# Tuning a nanobody interface, swap by swap

The target is a polymerase nucleotidyl transferase domain-containing protein from Spirochaetota.

Target sequence: MDPAVSYFSTLLRKKLSSNLKEVMLFGSRAREDHHEGSDYDFLIILDRKNKDIIKLIREIEIDFLNKYDTVSASIIYDESEWEKRKTFPIGINILREGKKI

Starting nanobody, numbered sequentially along its chain: QVQLQESGGGLVQAGGSLRLSCAASAAIFSSLNFGWYRQAPGKERAAAAAALADGSTNAADSVKGRFTISRDNAKNTVYLQMNSLKPEDTAVYYCAAESTYDPDGYYWGQGTQVTVSS

Predicted structure:
Amino acid sequence: MDPAVSYFSTLLRKKLSSNLKEVMLFGSRAREDHHEGSDYDFLIILDRKNKDIIKLIREIEIDFLNKYDTVSASIIYDESEWEKRKTFPIGINILREGKKI
Amino acid sequence: QVQLQESGGGLVQAGGSLRLSCAASAAIFSSLNFGWYRQAPGKERAAAAAALADGSTNAADSVKGRFTISRDNAKNTVYLQMNSLKPEDTAVYYCAAESTYDPDGYYWGQGTQVTVSS
């Protein structure tokens, strides 16, 4: 597994604990057709979504940028929102190409 | 907010072609994802094709190679080119738009009927 992906996943699990239901990599890095400067695209599924948790995730994204000099972009849904998104274009795309991390 | 108007449906013989259009009234058109969905009589609505804001596209296995989705950001319009039509393609076709980051960012058109006669 890409060390950057492993770092992001590990830090998310540490900070969010049981509130983290799933994290997936998608986009060009999941397809392996990216270039060196490509963003990392993450889907984060939470039990509960609120401003404090979103702020925590944004801090992790800043730490990721500082450590790897590469932008990470996260889509953040709670479980009910993800269930709805599964039938929309973004969810269909992630279900097709995404990787659990 | 985002309003979608489908057009181009109608009656066509098997083997024929149709092009559906979805005109969107949105300042943020280029940042939206779009999909074409269809609902055949007695069936649940199902995804047929999608065009994401990043330029990627997909299509359901049942229409792959026959249906092509495209988007024209200058005209705020999404198209579904349907070729080699079959009677089983008969359905109401819906345009949908999605704002990935807005929890209420789901938008549906009213649908257009496509009927494929044998």

All structures and binding outcomes here are computed, and none is measured.

## Mutant 1: S56G

S56G is predicted to leave affinity for the target about as it is. The binder's Ser56, in CDR2, only grazes target Asn93, and glycine makes no steady contact, so there seems little to lose. The starting design remains the incumbent, the best so far and the base for the next mutant.

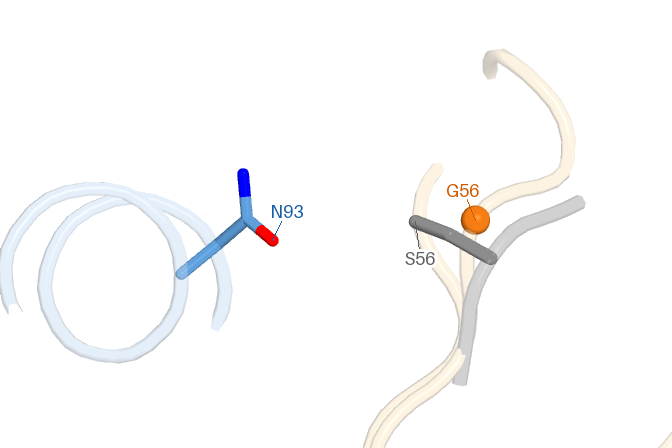
S56G beside target Asn93, with the old side chain gray, the new one orange and the target blue. Only one of the repeated predictions is pictured each time, with dashes for its possible hydrogen bonds; the description keeps to bonds found in a majority of the models.

## Mutant 2: N33V and E98L

When N33V and E98L are modeled, the complex is greatly destabilized. In the incumbent, CDR1's Asn33 rests on target Pro89. CDR3's Glu98 lies against target Arg85, Phe88, Pro89 and Ile90, forming a salt bridge to Arg85 and a hydrogen bond to the Ile90 backbone. Leucine can form neither bond, which may explain why the mutant cannot be placed reliably, though N33V could contribute.

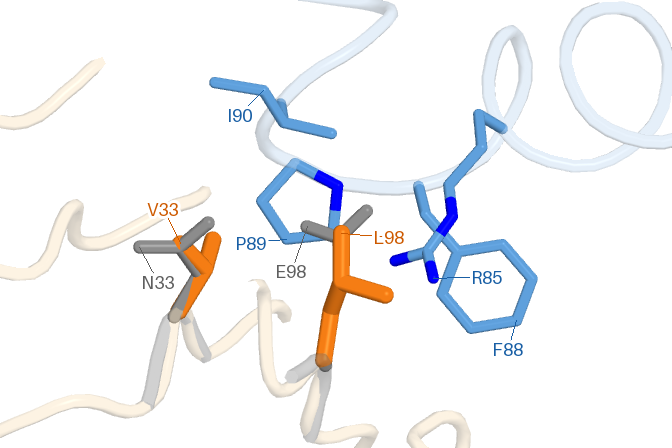
E98L and N33V overlaid on the incumbent's pose, with target Arg85, Phe88, Pro89 and Ile90.

## Mutant 3: E98L and Y106Q

Carrying E98L and Y106Q, the binder is predicted to bind far more weakly than the incumbent. CDR3's Tyr106 normally covers target Lys84, Arg85 and Phe88 and hydrogen-bonds to Arg85. No dependable binding mode emerges, plausibly because that arginine loses two partners at once.

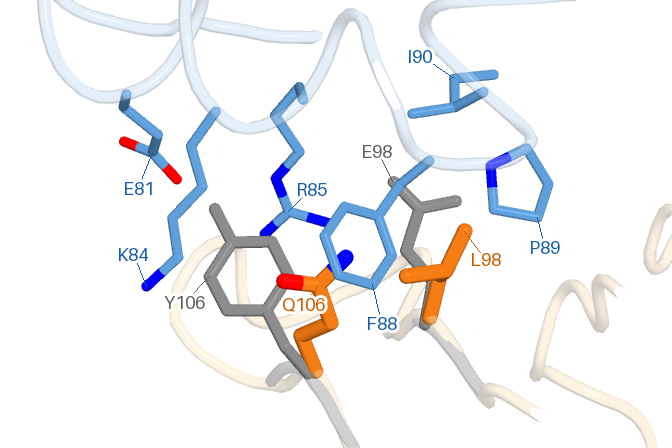
Y106Q and E98L overlaid on the incumbent's pose, near target Lys84, Arg85 and Phe88.

## Mutant 4: G35N and Y106F

Swapped into the incumbent, G35N and Y106F severely impair predicted binding. CDR1's Gly35 skims target Pro89, and asparagine may crowd that spot, while phenylalanine lacks the hydroxyl with which binder Tyr106 probably bonds to target Arg85. The mutant's placement is uncertain, and neither swap can be blamed alone.

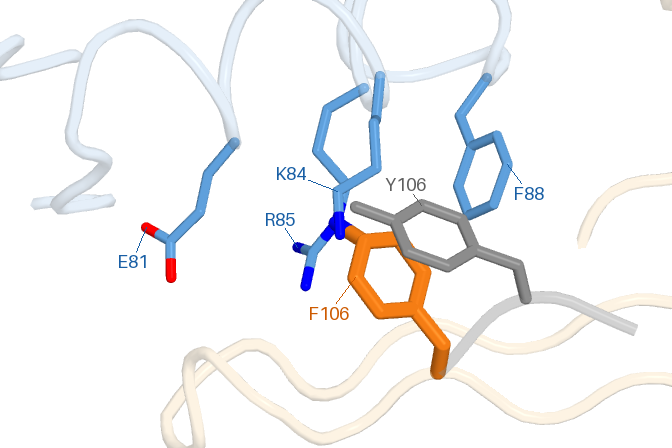
Y106F with target Glu81, Lys84, Arg85 and Phe88.

## Mutant 5: E98W and G105W

Set E98W and G105W against the incumbent, and predicted binding heavily favors the incumbent. Tryptophan cannot reproduce binder Glu98's salt bridge, and a second large ring replaces CDR3's Gly105, which just brushes target Arg85. Lost charge and added bulk could both explain the lack of a convincing complex.

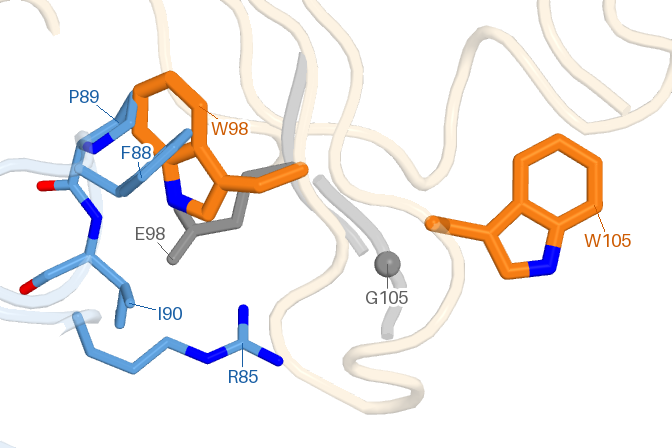
E98W and G105W overlaid on the incumbent's pose, with target Arg85, Phe88, Pro89 and Ile90.

## Mutant 6: F34G

F34G weakens predicted affinity. This CDR1 position hardly reaches target Pro89 before or after, yet binder Tyr101 leaves target Ile75 and binder Thr100 picks up target Ile90. The phenylalanine may support the nanobody's loops from within.

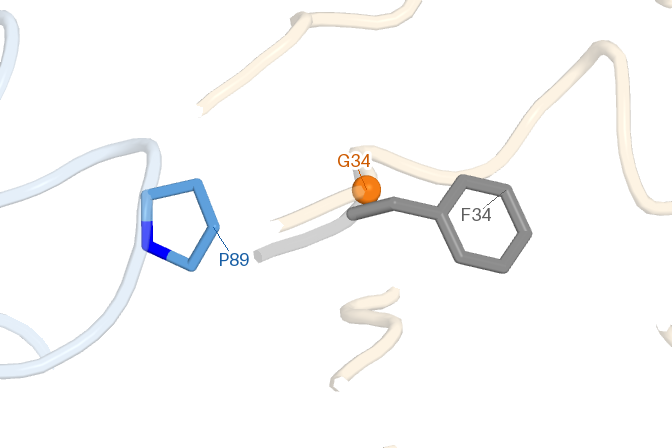
F34G near target Pro89.

## Mutant 7: A97P

When A97P is modeled, the complex is sharply destabilized. Binder Ala97 scarcely meets target Phe88, so its contacts do not explain why the mutant finds no reliable fit. Proline may distort the base of CDR3, next to binder Glu98.

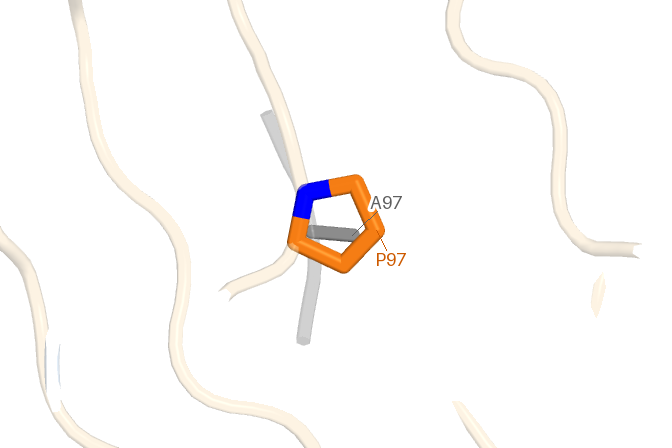
A97P overlaid on the incumbent's pose, with no target residue close enough to draw.

## Mutant 8: E98D and D102G

With E98D and D102G, the binder's modeled interaction is far weaker than the incumbent's. Binder Asp98 keeps the hydrogen bond to target Ile90 but loses the salt bridge to target Arg85, probably because it is one carbon shorter. Binder Gly102 gives up a backbone bond to that arginine too.

Nearby, binder Thr100 loses its backbone bonds to target Tyr77 and Arg85. New CDR3 contacts with target Phe26, Asp41 and Ile90 apparently cannot compensate.

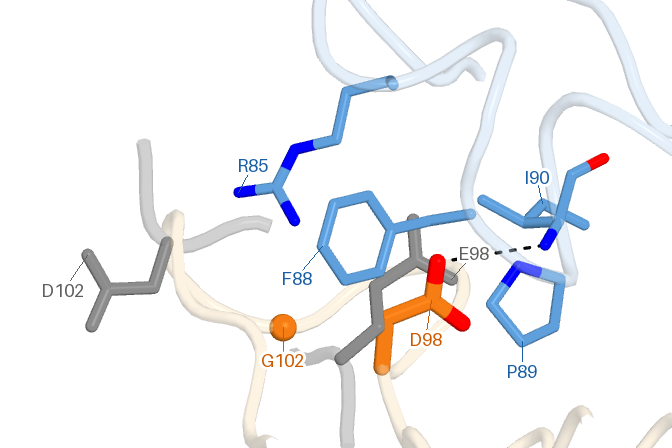
E98D and D102G with target Arg85, Phe88, Pro89 and Ile90.

## Mutant 9: L52M and T100P

Introduced together, L52M and T100P boost predicted binding. In CDR2, Met52 keeps leucine's contacts with target Ile90 and Asn93 and adds Pro89. In CDR3, Pro100 retains target Ile75 and the backbone bond to Tyr77, and gains Ile90. Binder Tyr101 spreads onto target Ala73 and Ser74, and binder Pro103 meets target Tyr77.

Binder positions 100 and 106 lose hydrogen bonds to target Arg85, but proline may compensate by holding the loop in a shape that packs well. This mutant becomes the incumbent.

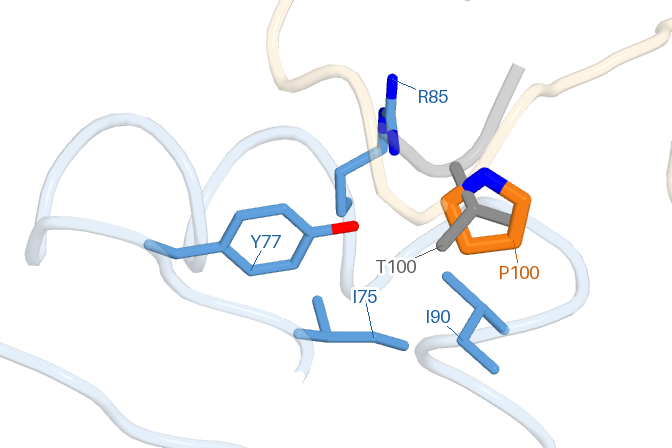
T100P with target Ile75, Tyr77, Arg85 and Ile90.

## Mutant 10: A50F

A50F versus the incumbent is roughly a tie in predicted binding. This CDR2 position keeps target Pro89 and now reaches Ile92, while binder Tyr106 gains a hydrogen bond to target Lys84. The ring seems to fit, but extra contacts need not bring a gain, and Ala50 stays.

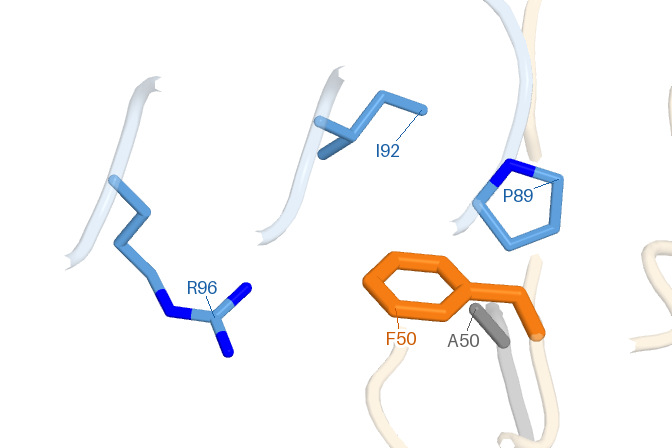
A50F with target Pro89, Ile92 and Arg96.

## Mutant 11: P103A and Y106E

P103A with Y106E lowers predicted affinity. Binder Glu106 forms salt bridges with target Lys84 and Arg85 but no longer packs against the lysine. Binder Ala103 keeps target Glu81 while losing Tyr77 and a backbone bond to Arg85, and binder Tyr101 leaves target Ala73. Charge pairing may be a poor substitute for a broad ring, although the swaps are not separated here.

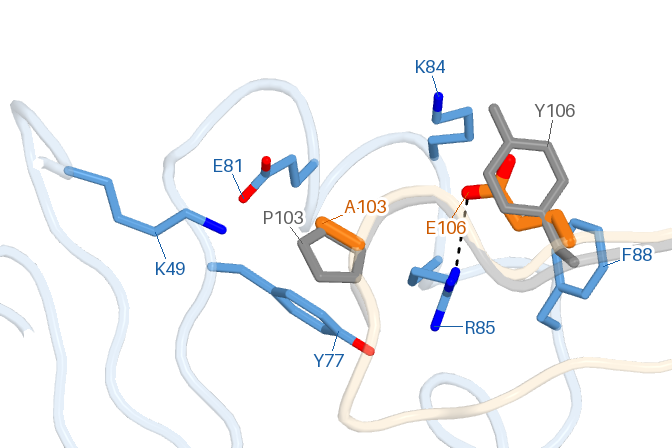
Y106E and P103A with target Tyr77, Glu81, Lys84, Arg85 and Phe88.

## Mutant 12: S99D

When S99D is modeled, the complex is stabilized. The incumbent's Ser99, in CDR3, only brushes target Arg85, whereas Asp99 hydrogen-bonds to it through the binder's backbone. The side chain presumably helps indirectly, by settling the loop or adding negative charge near the arginine. S99D joins the incumbent.

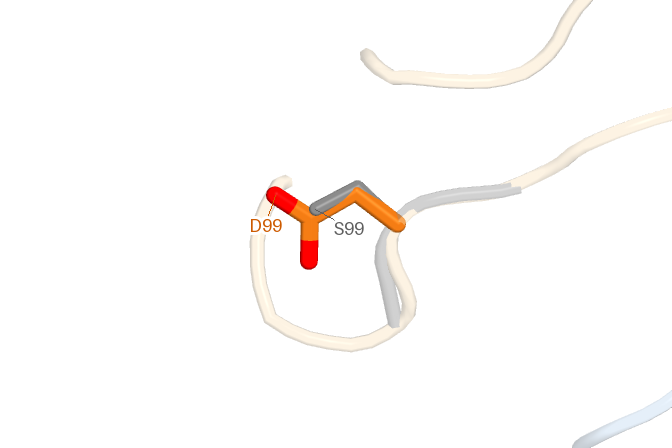
S99D, with no target residue close enough to draw.

## Mutant 13: P100L

Carrying P100L, the binder is expected to hold the target much more weakly than the incumbent does. Binder Leu100 preserves the contacts with target Tyr77 and Ile90 and adds Ile75. However, binder Tyr101 loses target Ala73 and Ser74, and binder Pro103 loses target Glu81. This suggests that proline offers loop shape more than hydrophobic surface.

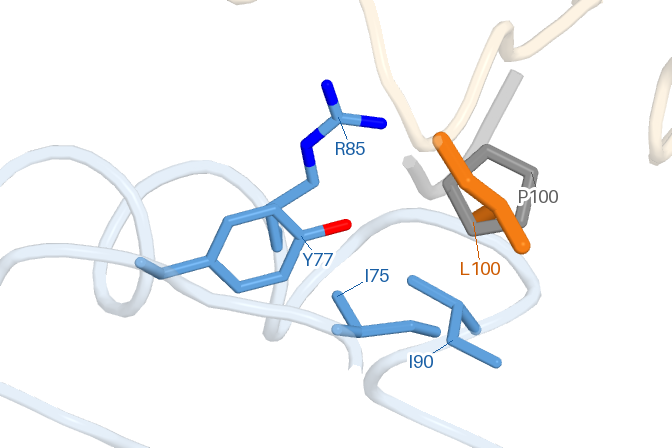
P100L with target Ile75, Tyr77, Arg85 and Ile90.

## Mutant 14: N58L and Y106L

Placed in the incumbent, N58L and Y106L impair predicted binding. CDR2's Asn58 hydrogen-bonds to target Arg96; leucine touches target Ile92, Asn93 and Arg96 but forfeits that bond. Binder Leu106 holds target Arg85 and Phe88 but misses Lys84. Binder Gly105 also loses its backbone bond to target Arg85, and binder Tyr101 slips off target Ala73. Either swap could be responsible.

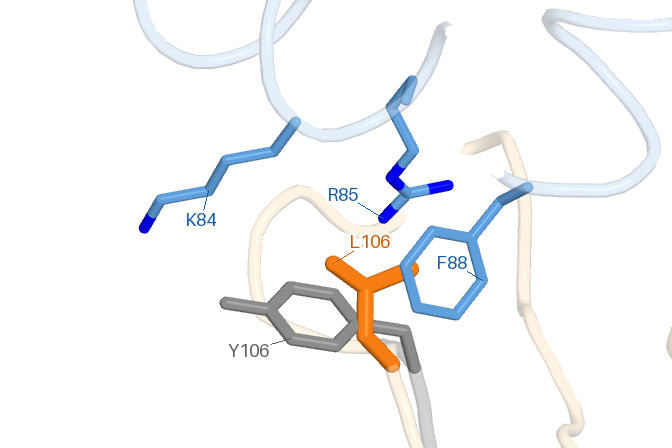
Y106L with target Lys84, Arg85 and Phe88.

## Mutant 15: P103N

Between P103N and the incumbent, the predicted advantage goes to the incumbent. Binder Asn103 trades packing against target Glu81 for a hydrogen bond to Lys49, and binder Ala59 gains a backbone bond to target Arg96. The cost seems to lie along CDR3, where Tyr101 leaves target Ala73 and Ser74 and binder Gly105 loses its bond to target Arg85.

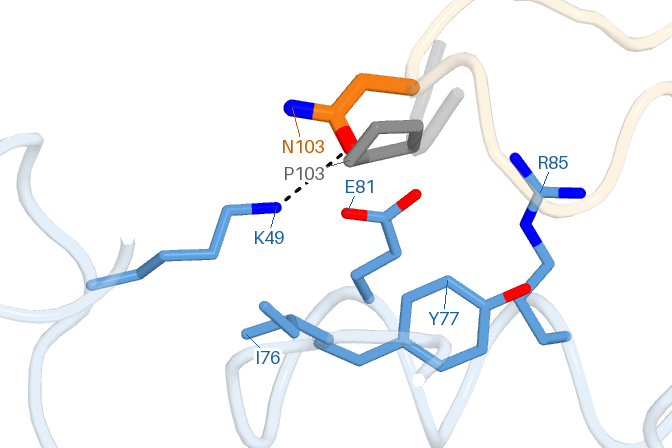
P103N with target Lys49, Tyr77, Glu81 and Arg85.

## Mutant 16: P103A

P103A alone leaves predicted affinity essentially unchanged. Binder Ala103 keeps target Glu81 and adds Tyr77 and a backbone bond to Arg85. This tolerance points toward Y106E as the liability in mutant 11, though that design lacked Asp99. The incumbent keeps Pro103.

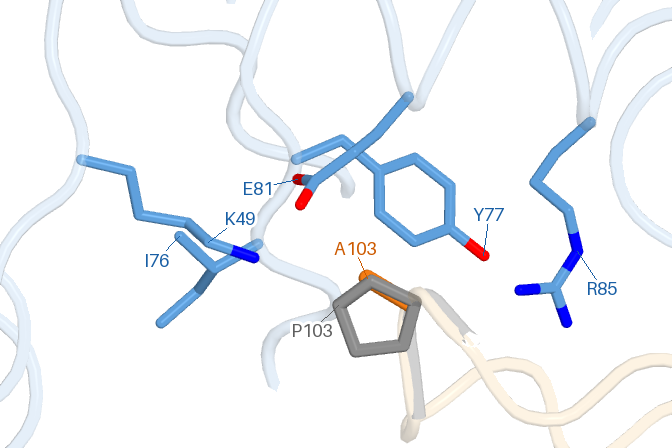
P103A with target Lys49, Tyr77, Glu81 and Arg85.

## Mutant 17: M52L and P103A

When M52L and P103A are modeled, the complex is about as stable as before. Binder Leu52 touches target Pro89 and Asn93 but not Ile90, and binder Ala103 lies against target Tyr77 and Glu81. Since restoring leucine costs little, T100P probably supplied most of mutant 9's gain. The incumbent stands.

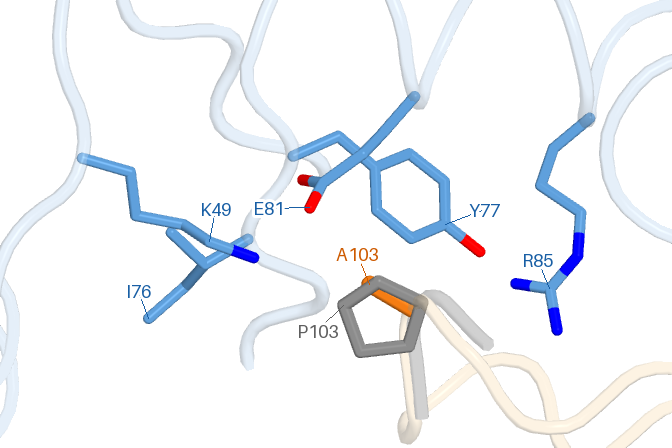
P103A near target Ile76, Tyr77 and Glu81.

## Mutant 18: N58L and Y106F

With N58L and Y106F, the computed interaction is weaker than the incumbent's. Binder Phe106 keeps tyrosine's packing partners, while binder Leu58 again sacrifices the hydrogen bond to target Arg96. CDR3 also loses contact with target Ala73, Ser74 and Glu81. The shared swap in mutants 14 and 18 casts suspicion on N58L, but both also remove the tyrosine hydroxyl.

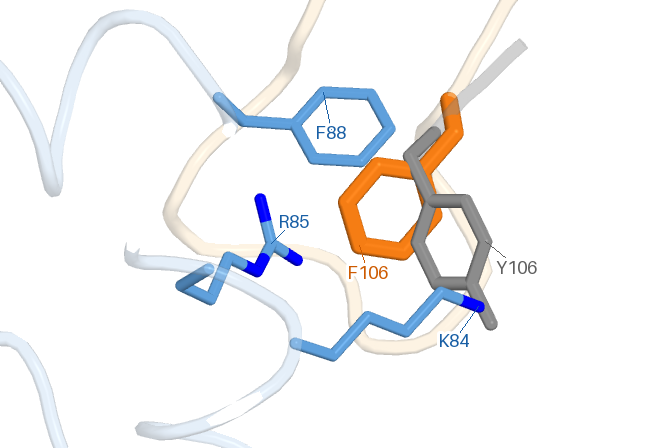
Y106F with target Lys84, Arg85 and Phe88.

## Mutant 19: Y101Q and D104E

Swapped into the incumbent, Y101Q and D104E reduce predicted binding. Binder Tyr101 lies across a target strand at Ala73, Ser74 and Ile75, whereas glutamine offers only a hydrogen bond to the Ser74 backbone. Binder position 104 hardly reaches target Arg85 either way, so the missing ring is the likelier cause.

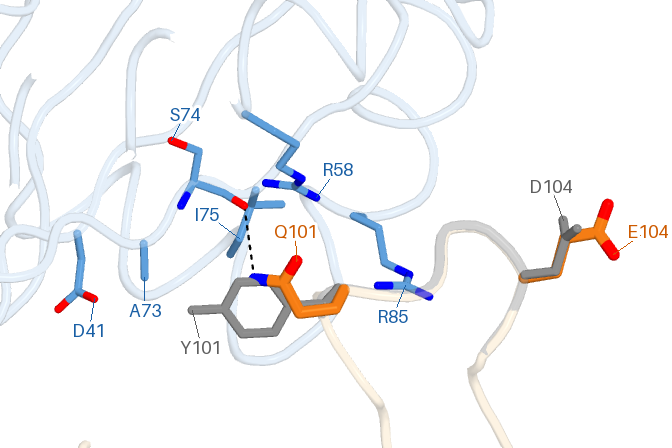
Y101Q and D104E with target Ala73, Ser74, Ile75 and Arg85.

## The final design and what the target wants

The best design is mutant 12, which carries L52M, S99D and T100P. It is predicted to bind far better than the starting nanobody, with a confidently modeled interface.

Final sequence: QVQLQESGGGLVQAGGSLRLSCAASAAIFSSLNFGWYRQAPGKERAAAAAAMADGSTNAADSVKGRFTISRDNAKNTVYLQMNSLKPEDTAVYYCAAEDPYDPDGYYWGQGTQVTVSS

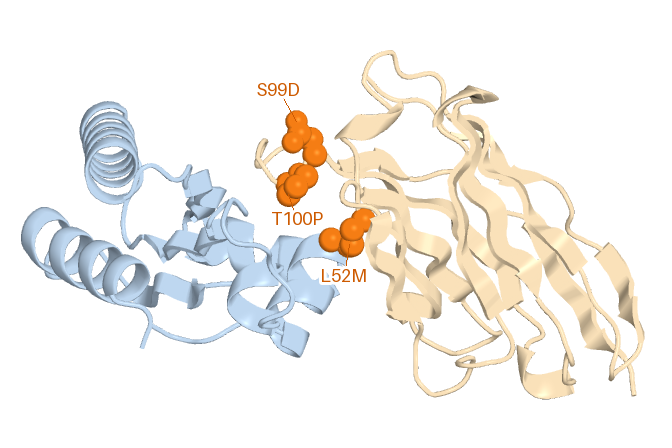
The final complex, with the target pale blue, the binder pale orange and the side chains of L52M, S99D and T100P as orange spheres.

The predictions favor a CDR3 that surrounds target Arg85, with a glutamate at binder position 98 long enough for a salt bridge and backbone bonds from Asp99, Asp102 and Gly105. They also favor a rigid proline at 100, a tyrosine at 101 over the target strand, and another at 106 against target Lys84, Arg85 and Phe88. In CDR2, methionine or leucine at 52 suits the surface around target Pro89, and a polar asparagine at 58 appears to suit target Arg96.

The models tolerate phenylalanine at binder position 50 and alanine at 103. They disfavor glycine at 34, proline at 97, leucine at 100 and asparagine at 103, along with every mutant that replaces binder Glu98 or Tyr106, although those all carry a second swap. Above all, they argue against buying one new contact at the expense of the rest of CDR3's fit.